A glutamate sits on one strand of this binding site, offering a charged hydrogen-bond acceptor beside a patch of aromatic rings. The target is a right-handed beta helix domain-containing protein from Calditrichaceae, and the binder is a nanobody.

Target sequence: MKKQFYALIAGICFFTGLLSAETLQQAYQEALPGLGYDRLICLTPGEIYTGGLAIANEKIGIKGQGAILDLQGGMISATGSAVIDLDGCVVINGSRGLNLEGKAHSLVTHCTFYGNQYGIYAFTIGIVEVMNTILANNTTYGFACDENTTCILHYLDAYQNPGGNYMAWCES

Starting nanobody: QVQLVESGGALVQPGGSLRLSCAASGFTISDRSSRWYRQAPGKEREWVAGMSGFDGVPSYEDSVKGRFTISRDDARNTVYLQMNSLKPEDTAVYYCNVYDDISYWGQGTQVTVSS

A model of the two together, with the target as the first chain:
Amino acid sequence: MKKQFYALIAGICFFTGLLSAETLQQAYQEALPGLGYDRLICLTPGEIYTGGLAIANEKIGIKGQGAILDLQGGMISATGSAVIDLDGCVVINGSRGLNLEGKAHSLVTHCTFYGNQYGIYAFTIGIVEVMNTILANNTTYGFACDENTTCILHYLDAYQNPGGNYMAWCES
Amino acid sequence: QVQLVESGGALVQPGGSLRLSCAASGFTISDRSSRWYRQAPGKEREWVAGMSGFDGVPSYEDSVKGRFTISRDDARNTVYLQMNSLKPEDTAVYYCNVYDDISYWGQGTQVTVSS
């Protein structure tokens, strides 16, 4: 088990009560180092955060705690050598809910990707591990990857994605 | 018809430079992930460099970082690989790869680094 991933699942976010972020970008800008990440984005349960986020060559953890990420046509994107780990996020209305390119790595757990064009889009030589996650009603694919991506999928529920639950390469 | 054509491969001395081109036709590369791979005789194809379709961020295999530069010219619909400080171990056939729901590959261009 990867140490950062375990820490993200088990860790506790300290809530200051004075956070005013309304966008995912603002939450990123306000985030502090934590749990072994360069930035640990701690979202407030029940809140809606709008817009996308793009990172490159950073290690980011998002502890969503059931918050809604309304991407408004954007995406959560990790490129270069980035690491982006997600726990407890509800991701909606994106062009790509999670976009992984370059050699980016991602661990995803307890998430829902709903109503995006692509739920998870993995065109990376890094490792993408997804568990305890729902991919539903994404208009092209729930999970898309190419031949070069190492995908590890556990307890993944993909259904009602009009283009397909999994792109053909990802069906193993 | 979708087509990728690599060019620029040559025989070059150690320490030399080459620029490879990958010209795309039948689709636009500016919003797609682009990659360079290479395959030496008797070896498996290995990833060398990539450029994100989303934000144009480059990434490199460790052994070429600082020596190779991937770039893209959207007006020419072409991906480049600038290779500097070439070493004999860089000798390979270099392939362009672009992803658009499926992987598209070029035919390859031979790079030989020898004195």
């Amino acid at each position: 088990m990867k140490k950062q991933f375990y820490a993200l699942i088990a860790g506790i976010c300290f809530f200051t009560g004075l956070l005013s972020a309304e966008t995912l970008q603002q939450a990123y800008q306000e985030a502090l180092p934590g749990l072994g990440y360069d930035r640990l984005i701690c979202l407030t349960p029940g809140e809606i955060y709008t817009g996308g986020l793009a990172i490159a060559n950073e290690k980011i953890g998002i502890k969503g705690q059931g918050a809604i990420l309304d991407l408004q046509g954007g995406m959560i994107s990790a490129t270069g050598s980035a690491v982006i780990d997600l726990d407890g996020c509800v991701v909606i209305n994106g062009s790509r809910g999670l976009n992984l390119e370059g050699k980016a790595h991602s661990l995803v757990t307890h998430c829902t990707f709903y109503g995006n064009q692509y739920g998870i889009y993995a065109f990376t030589i890094g490792i993408v591990e997804v568990m305890n996650t729902i991919l539903a009603n994404n208009t092209t694919y729930g999970f898309a990857c190419d031949e070069n991506t190492t995908c590890i999928l556990h307890y993944l529920d993909a259904y009602q994605n009009p283009g397909g639950n999994y792109m053909a390469w990802c069906e193993s | 018809q979708v087509q990728l054509v690599e060019s620029g491969g040559a025989l070059v001395q150690p320490g030399g430079s080459l620029r490879l081109s990958c010209a795309a036709s039948g689709f636009t590369i500016s919003d797609r992930s682009s990659r360079w791979y290479r395959q030496a005789p008797g070896k498996e194809r290995e990833w060398v460099a990539g450029m994100s379709g989303f934000d144009g961020v480059p990434s490199y295999e460790d052994s070429v970082k600082g020596r190779f530069t991937i770039s893209r010219d959207d007006a020419r619909n072409t991906v480049y690989l600038q290779m500097n400080s070439l070493k004999p171990e860089d000798t390979a056939v270099y392939y362009c790869n672009v992803y658009d729901d499926i992987s598209y590959w070029g035919q390859g261009t031979q790079v030989t680094v020898s004195s």

All structures and binding effects here are computed predictions, not laboratory measurements. Numbering runs sequentially along each chain, without an antibody scheme.

The glutamate is target E101, and the aromatic patch includes Y118, Y121 and F123. Each design makes swaps in the running best, initially the starting nanobody.

## Design 1

Suppose we introduce S33N, S52L and S59R. What happens to binding?

Prediction: Binding decreases. Binder S33 and S52 both hydrogen-bond to target E101, while S59 lies against target G80. The variant has no reliable pose, but leucine cannot supply the serine's bond, and all three replacements may crowd the surface.

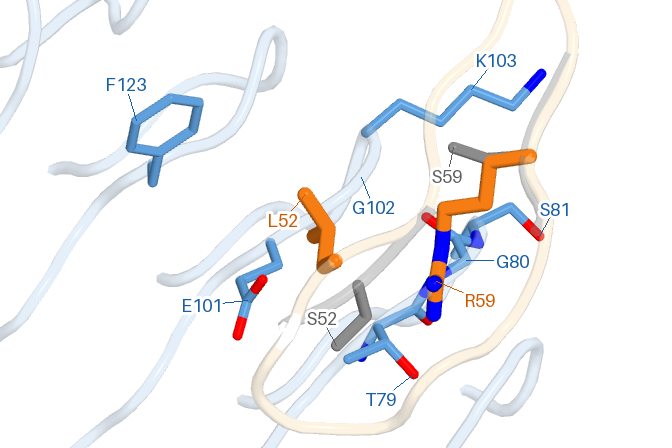
S59R and S52L overlaid on the earlier pose near target T79, G80 and E101, with old side chains gray, new ones orange and target residues blue. These views use one predicted model apiece and draw its polar contacts as dashes; a bond that most other predictions lack is treated as absent in the text.

## Design 2

What do S52T, G53Y and D101T mean for binding?

Prediction: Decline. Binder S52 and the G53 backbone both bond to target E101, while binder D101 only grazes target M167. Extra bulk may distort CDR2, though the new contacts are uncertain.

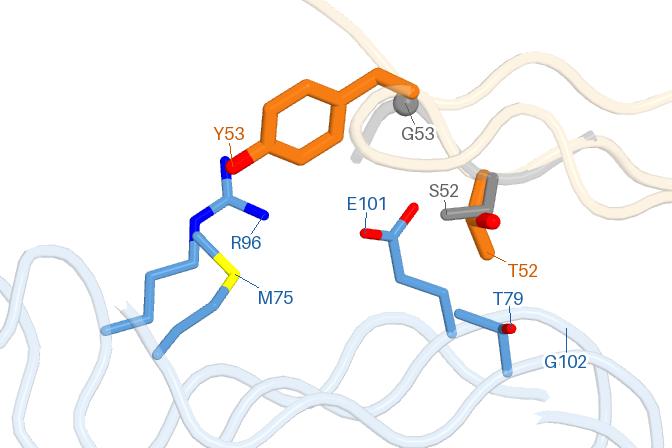
S52T and G53Y overlaid on the earlier pose near target T79 and E101.

## Design 3

Is binding diminished by G53F and D55N?

Prediction: Yes, diminished. The glycine beside target E101 again becomes a ring, and binder D55, which hydrogen-bonds to target T79, loses its charge. With no dependable pose, either swap could be responsible.

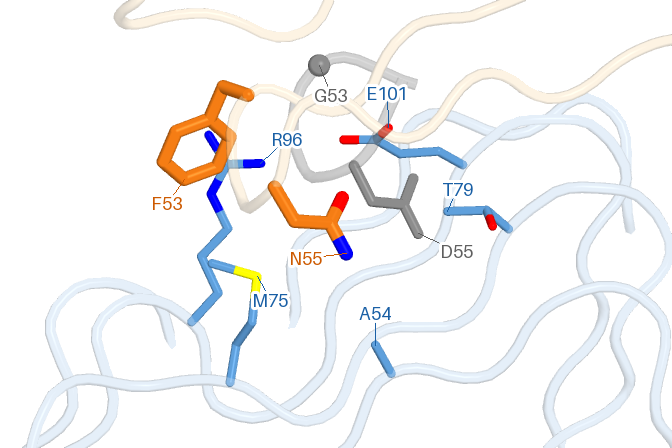
G53F and D55N near target M75, T79 and E101.

## Design 4

Say we make R35L, G53V and S103P. Gain, loss or no real change?

Prediction: Loss. Binder R35 forms a salt bridge with target D146 and bonds to the backbone of target F123, neither of which leucine's side chain can do. The pose is unresolved, and losing the glycine or stiffening CDR3 at the lightly engaged S103 may also contribute.

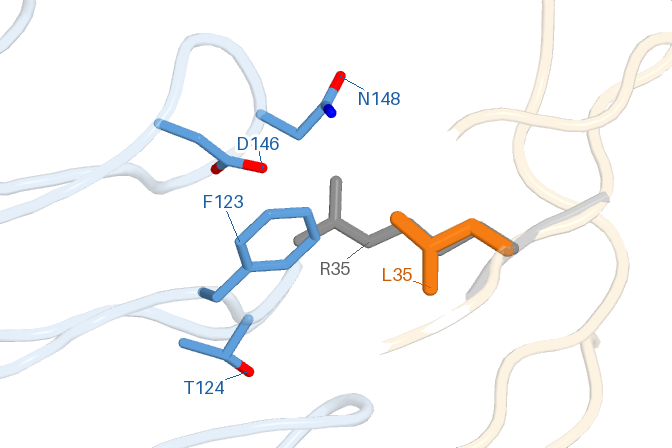
R35L overlaid on the earlier pose near target F123, D146 and N148.

## Design 5

Do I102R and S103R sacrifice binding strength?

Prediction: Yes, strength is sacrificed. Binder I102 has no lasting contact, and S103 only brushes target D146 and E147. Arginines look suited to those acids, yet no convincing pose emerges, and the contacts do not explain the loss.

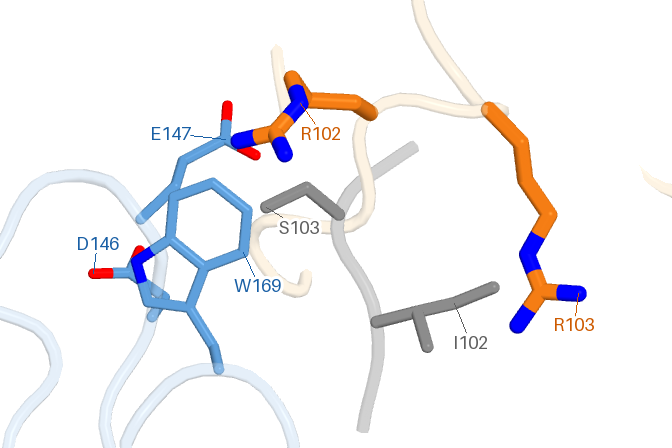
I102R and S103R overlaid on the earlier pose near target D146 and E147.

## Design 6

Do S33W, S59N and Y99M raise, lower or preserve binding?

Prediction: They lower it. Binder Y99 rests against target Y121, F123, D146 and M167. The variant cannot be placed reliably, but it gives up that ring, enlarges the residue facing target G80 and puts tryptophan where a small serine bonds to target E101.

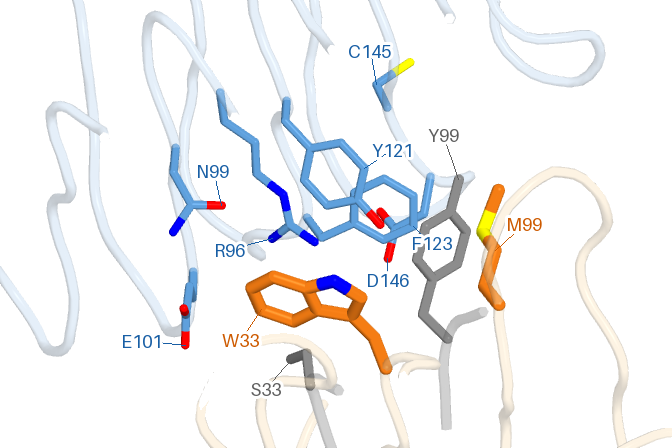
Y99M and S33W near target E101, Y121 and F123.

## Design 7

What happens to binding with R32M, F54L and D101P?

Prediction: Binding increases greatly, and this becomes the running best. Where binder D101 hardly reaches target M167, proline nestles against Y118, Y121, F123 and M167. Binder Y99 also gains a hydrogen bond to target E101, although binder G53 and W105 lose their bonds to the target.

Position 32 has no steady contact before or after, and L54 keeps only target M75. Replacing a charge with a nonpolar ring at the aromatic patch is the likeliest benefit, but the swaps come together.

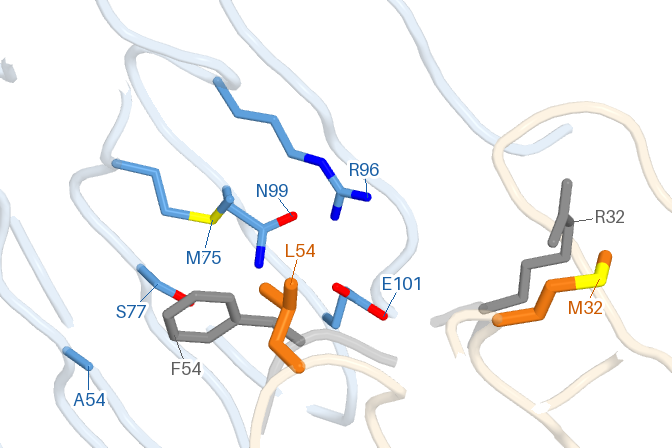
F54L and R32M with target A54, M75 and S77.

## Design 8

How would you sum up the effect of R35T and D100H?

Prediction: A steep decline. Threonine cannot replace the salt bridge from binder R35 to target D146. Since binder D100 only skims target Y118 and Y121, the arginine is the stronger suspect, though no clear pose confirms this.

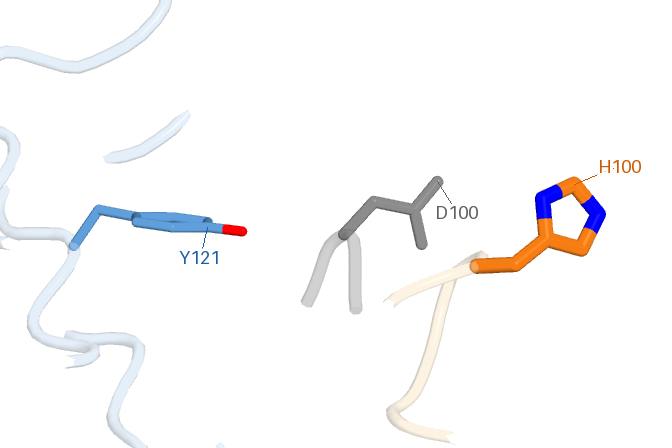
D100H overlaid on the earlier pose near target Y121.

## Design 9

Is binding diminished by L54F?

Prediction: No, it is enhanced, giving a new running best that retains M32 and P101. Leucine touches only target M75, whereas the restored phenylalanine covers A54, M75, S77 and T79. Binder Y37 also picks up contact with target N148. A broad ring seems to suit these strands, suggesting that Design 7 gains despite its leucine.

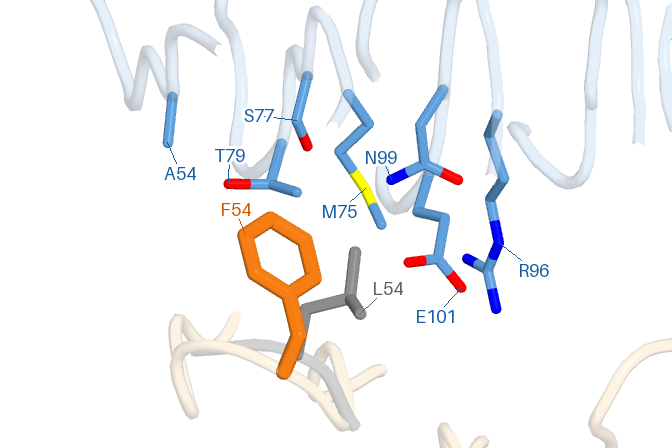
L54F near target A54, M75, S77 and T79.

## Design 10

Say we introduce S33N and P101M. Gain, loss or no real change?

Prediction: A large loss. The swaps remove both the hydroxyl bonded to target E101 and the proline on the aromatic patch. No trustworthy pose results, so poor asparagine geometry and a looser CDR3 both remain possible causes.

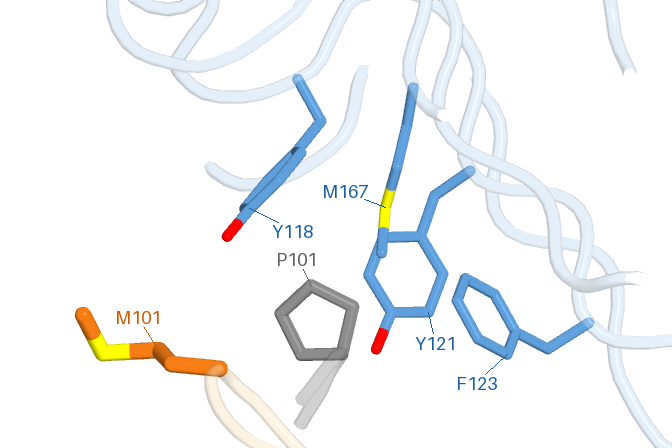
P101M overlaid on the earlier pose near target Y118, Y121, F123 and M167.

## Design 11

Do R35K and V57L sacrifice binding strength?

Prediction: Yes, a great deal. Lysine keeps the charge facing target D146 but lacks arginine's reach and forked tip. Leucine adds bulk where binder V57 meets target A56. The pose is uncertain, and neither swap is isolated.

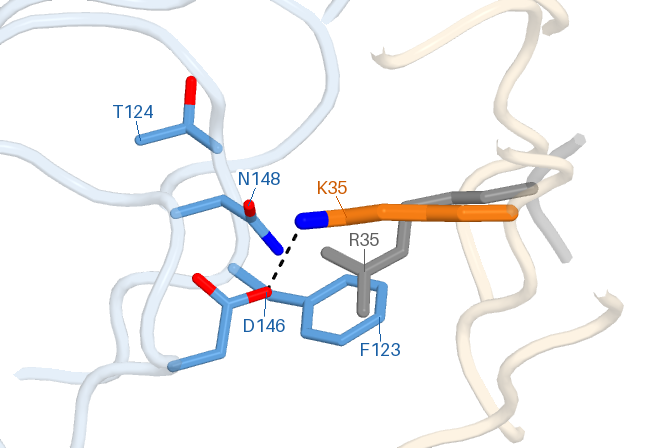
R35K near target F123, D146 and N148.

## Design 12

Do S33A and S59K raise, lower or preserve binding?

Prediction: They lower it sharply. Alanine has no hydroxyl for target E101, and lysine brings a long, positive side chain toward target G80 and K103. Both could hurt, though the variant yields no settled pose.

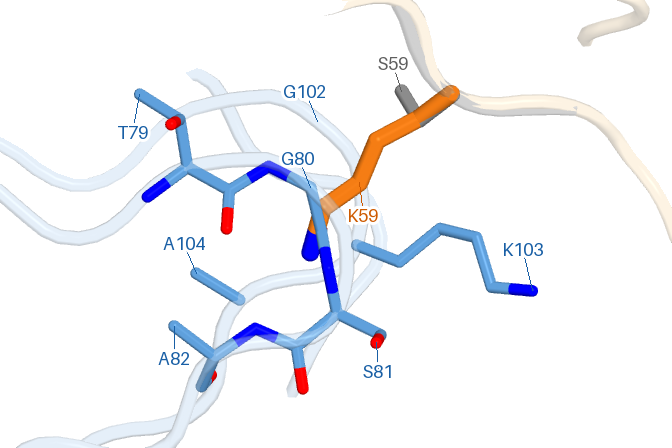
S59K overlaid on the earlier pose near target G80 and K103.

## Design 13

Suppose we introduce S59A and S103E. What happens to binding?

Prediction: Binding increases, and both swaps join the running best. Binder S59 touches only target G80, while alanine fits against G80, G102 and K103. A methyl group plausibly suits the backbone that these glycines leave exposed.

Binder position 103, previously without steady contact, now puts a negative charge near target D146. That looks unfavorable, so alanine is the likelier source of the gain, although it is not tested alone.

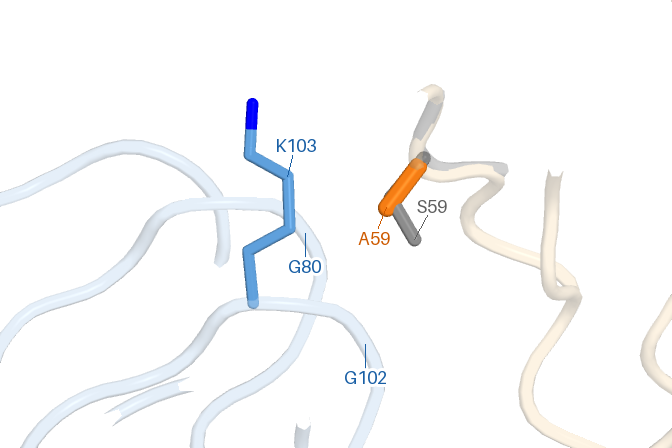
S59A near target G80, G102 and K103.

## Design 14

Briefly, what is the consequence of F54W and Y99Q?

Prediction: A large decline. Tryptophan meets the same target residues as phenylalanine. Glutamine bonds to target Y121 and still touches F123, but loses tyrosine's bond to E101 and its packing against E101 and Y121. Binder P101 also leaves target Y118, so the contacts point mainly to Y99Q.

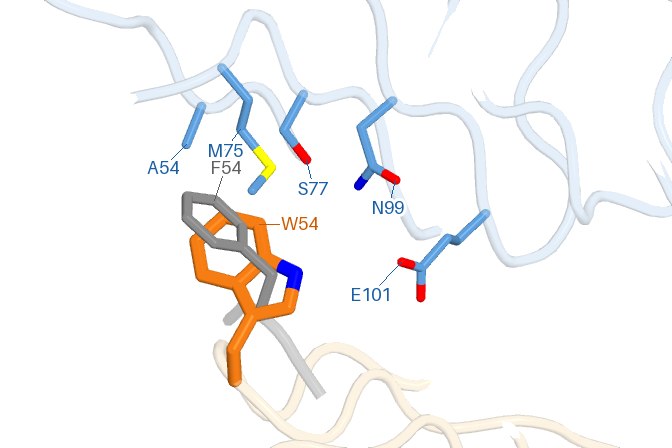
F54W near target A54, M75 and S77.

## Design 15

Is binding diminished by P101E?

Prediction: Yes, greatly. The new glutamate touches and hydrogen-bonds to target Y118, but gives up proline's contacts with Y121, F123 and M167. This single swap suggests that a polar bond is poor compensation for a compact ring on this patch.

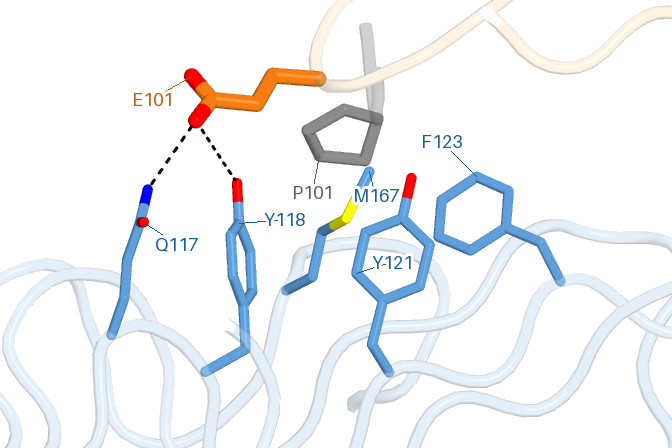
P101E near target Y118, Y121, F123 and M167.

## Design 16

Say we make S33Q. Gain, loss or no real change?

Prediction: A large loss. Glutamine trades serine's bond to target E101 for bonds to the backbone of target G102 and F123. Despite some added contacts elsewhere, binder Y99 loses its own bond to that glutamate, and P101 leaves target Y118 and Y121. The longer side chain appears to unseat CDR3.

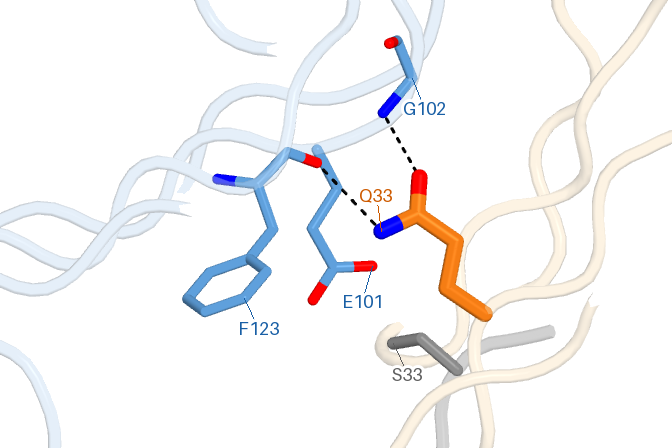
S33Q near target E101, G102 and F123.

## Design 17

Do R35I and Y99F sacrifice binding strength?

Prediction: Yes, strength falls. Isoleucine makes no lasting contact, so the bridge to target D146 disappears. Phenylalanine lacks the hydroxyl for target E101 and keeps only F123. Either missing polar link could matter.

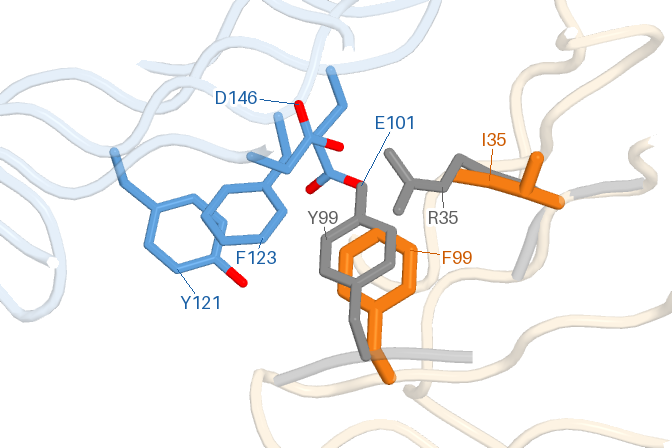
Y99F and R35I near target E101, F123 and D146.

## Design 18

Does R35A raise, lower or preserve binding?

Prediction: It lowers it sharply. Alanine cannot bridge to target D146, and no reliable pose is found. This isolates the value of binder R35, although the contacts do not explain why Design 17, which also removes it, suffers less.

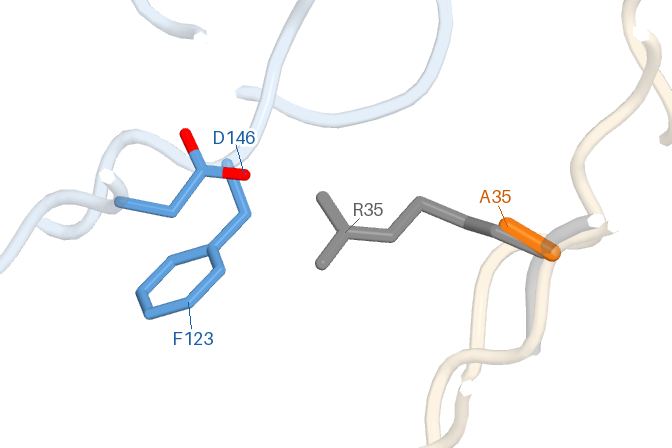
R35A overlaid on the earlier pose near target F123 and D146.

## What this target wants

The overall best is Design 13, predicted to bind far better than the start. It carries R32M, S59A, D101P and S103E.

Final sequence: QVQLVESGGALVQPGGSLRLSCAASGFTISDMSSRWYRQAPGKEREWVAGMSGFDGVPAYEDSVKGRFTISRDDARNTVYLQMNSLKPEDTAVYYCNVYDPIEYWGQGTQVTVSS

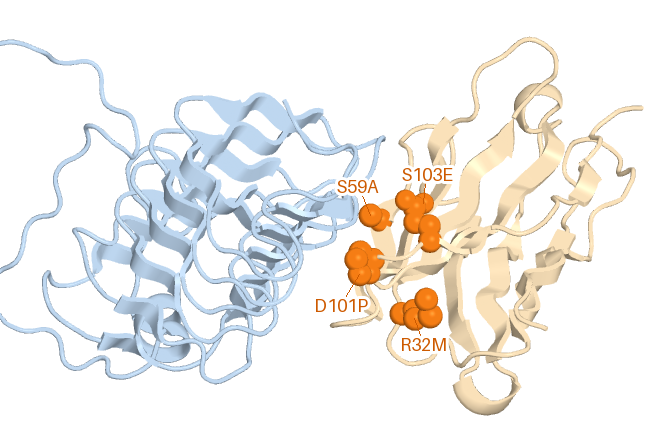
The final complex, with the target pale blue, the binder pale orange and side chains that differ from the start as orange spheres.

The predictions favor hydroxyls around target E101, supplied by binder S33, S52 and Y99, and arginine at binder position 35 to pair with target D146. They also favor nonpolar shapes matched to each surface: proline at 101 on the aromatic patch, phenylalanine at 54 across target A54, M75 and S77, and probably alanine at 59 against the glycines.

Binder D55 and V57 add contacts with target T79 and A56, respectively. Framework residues W47, Y60 and D62 engage target K103 but are never varied. Binder M32 and E103 are carried along with no demonstrated benefit of their own.

The predictions argue against lengthening binder S33, removing R35, shrinking F54 to leucine or placing an acid at binder position 101. Designs that enlarge binder positions 52, 53 or 59, or replace Y99, also fare worse, though always alongside other swaps.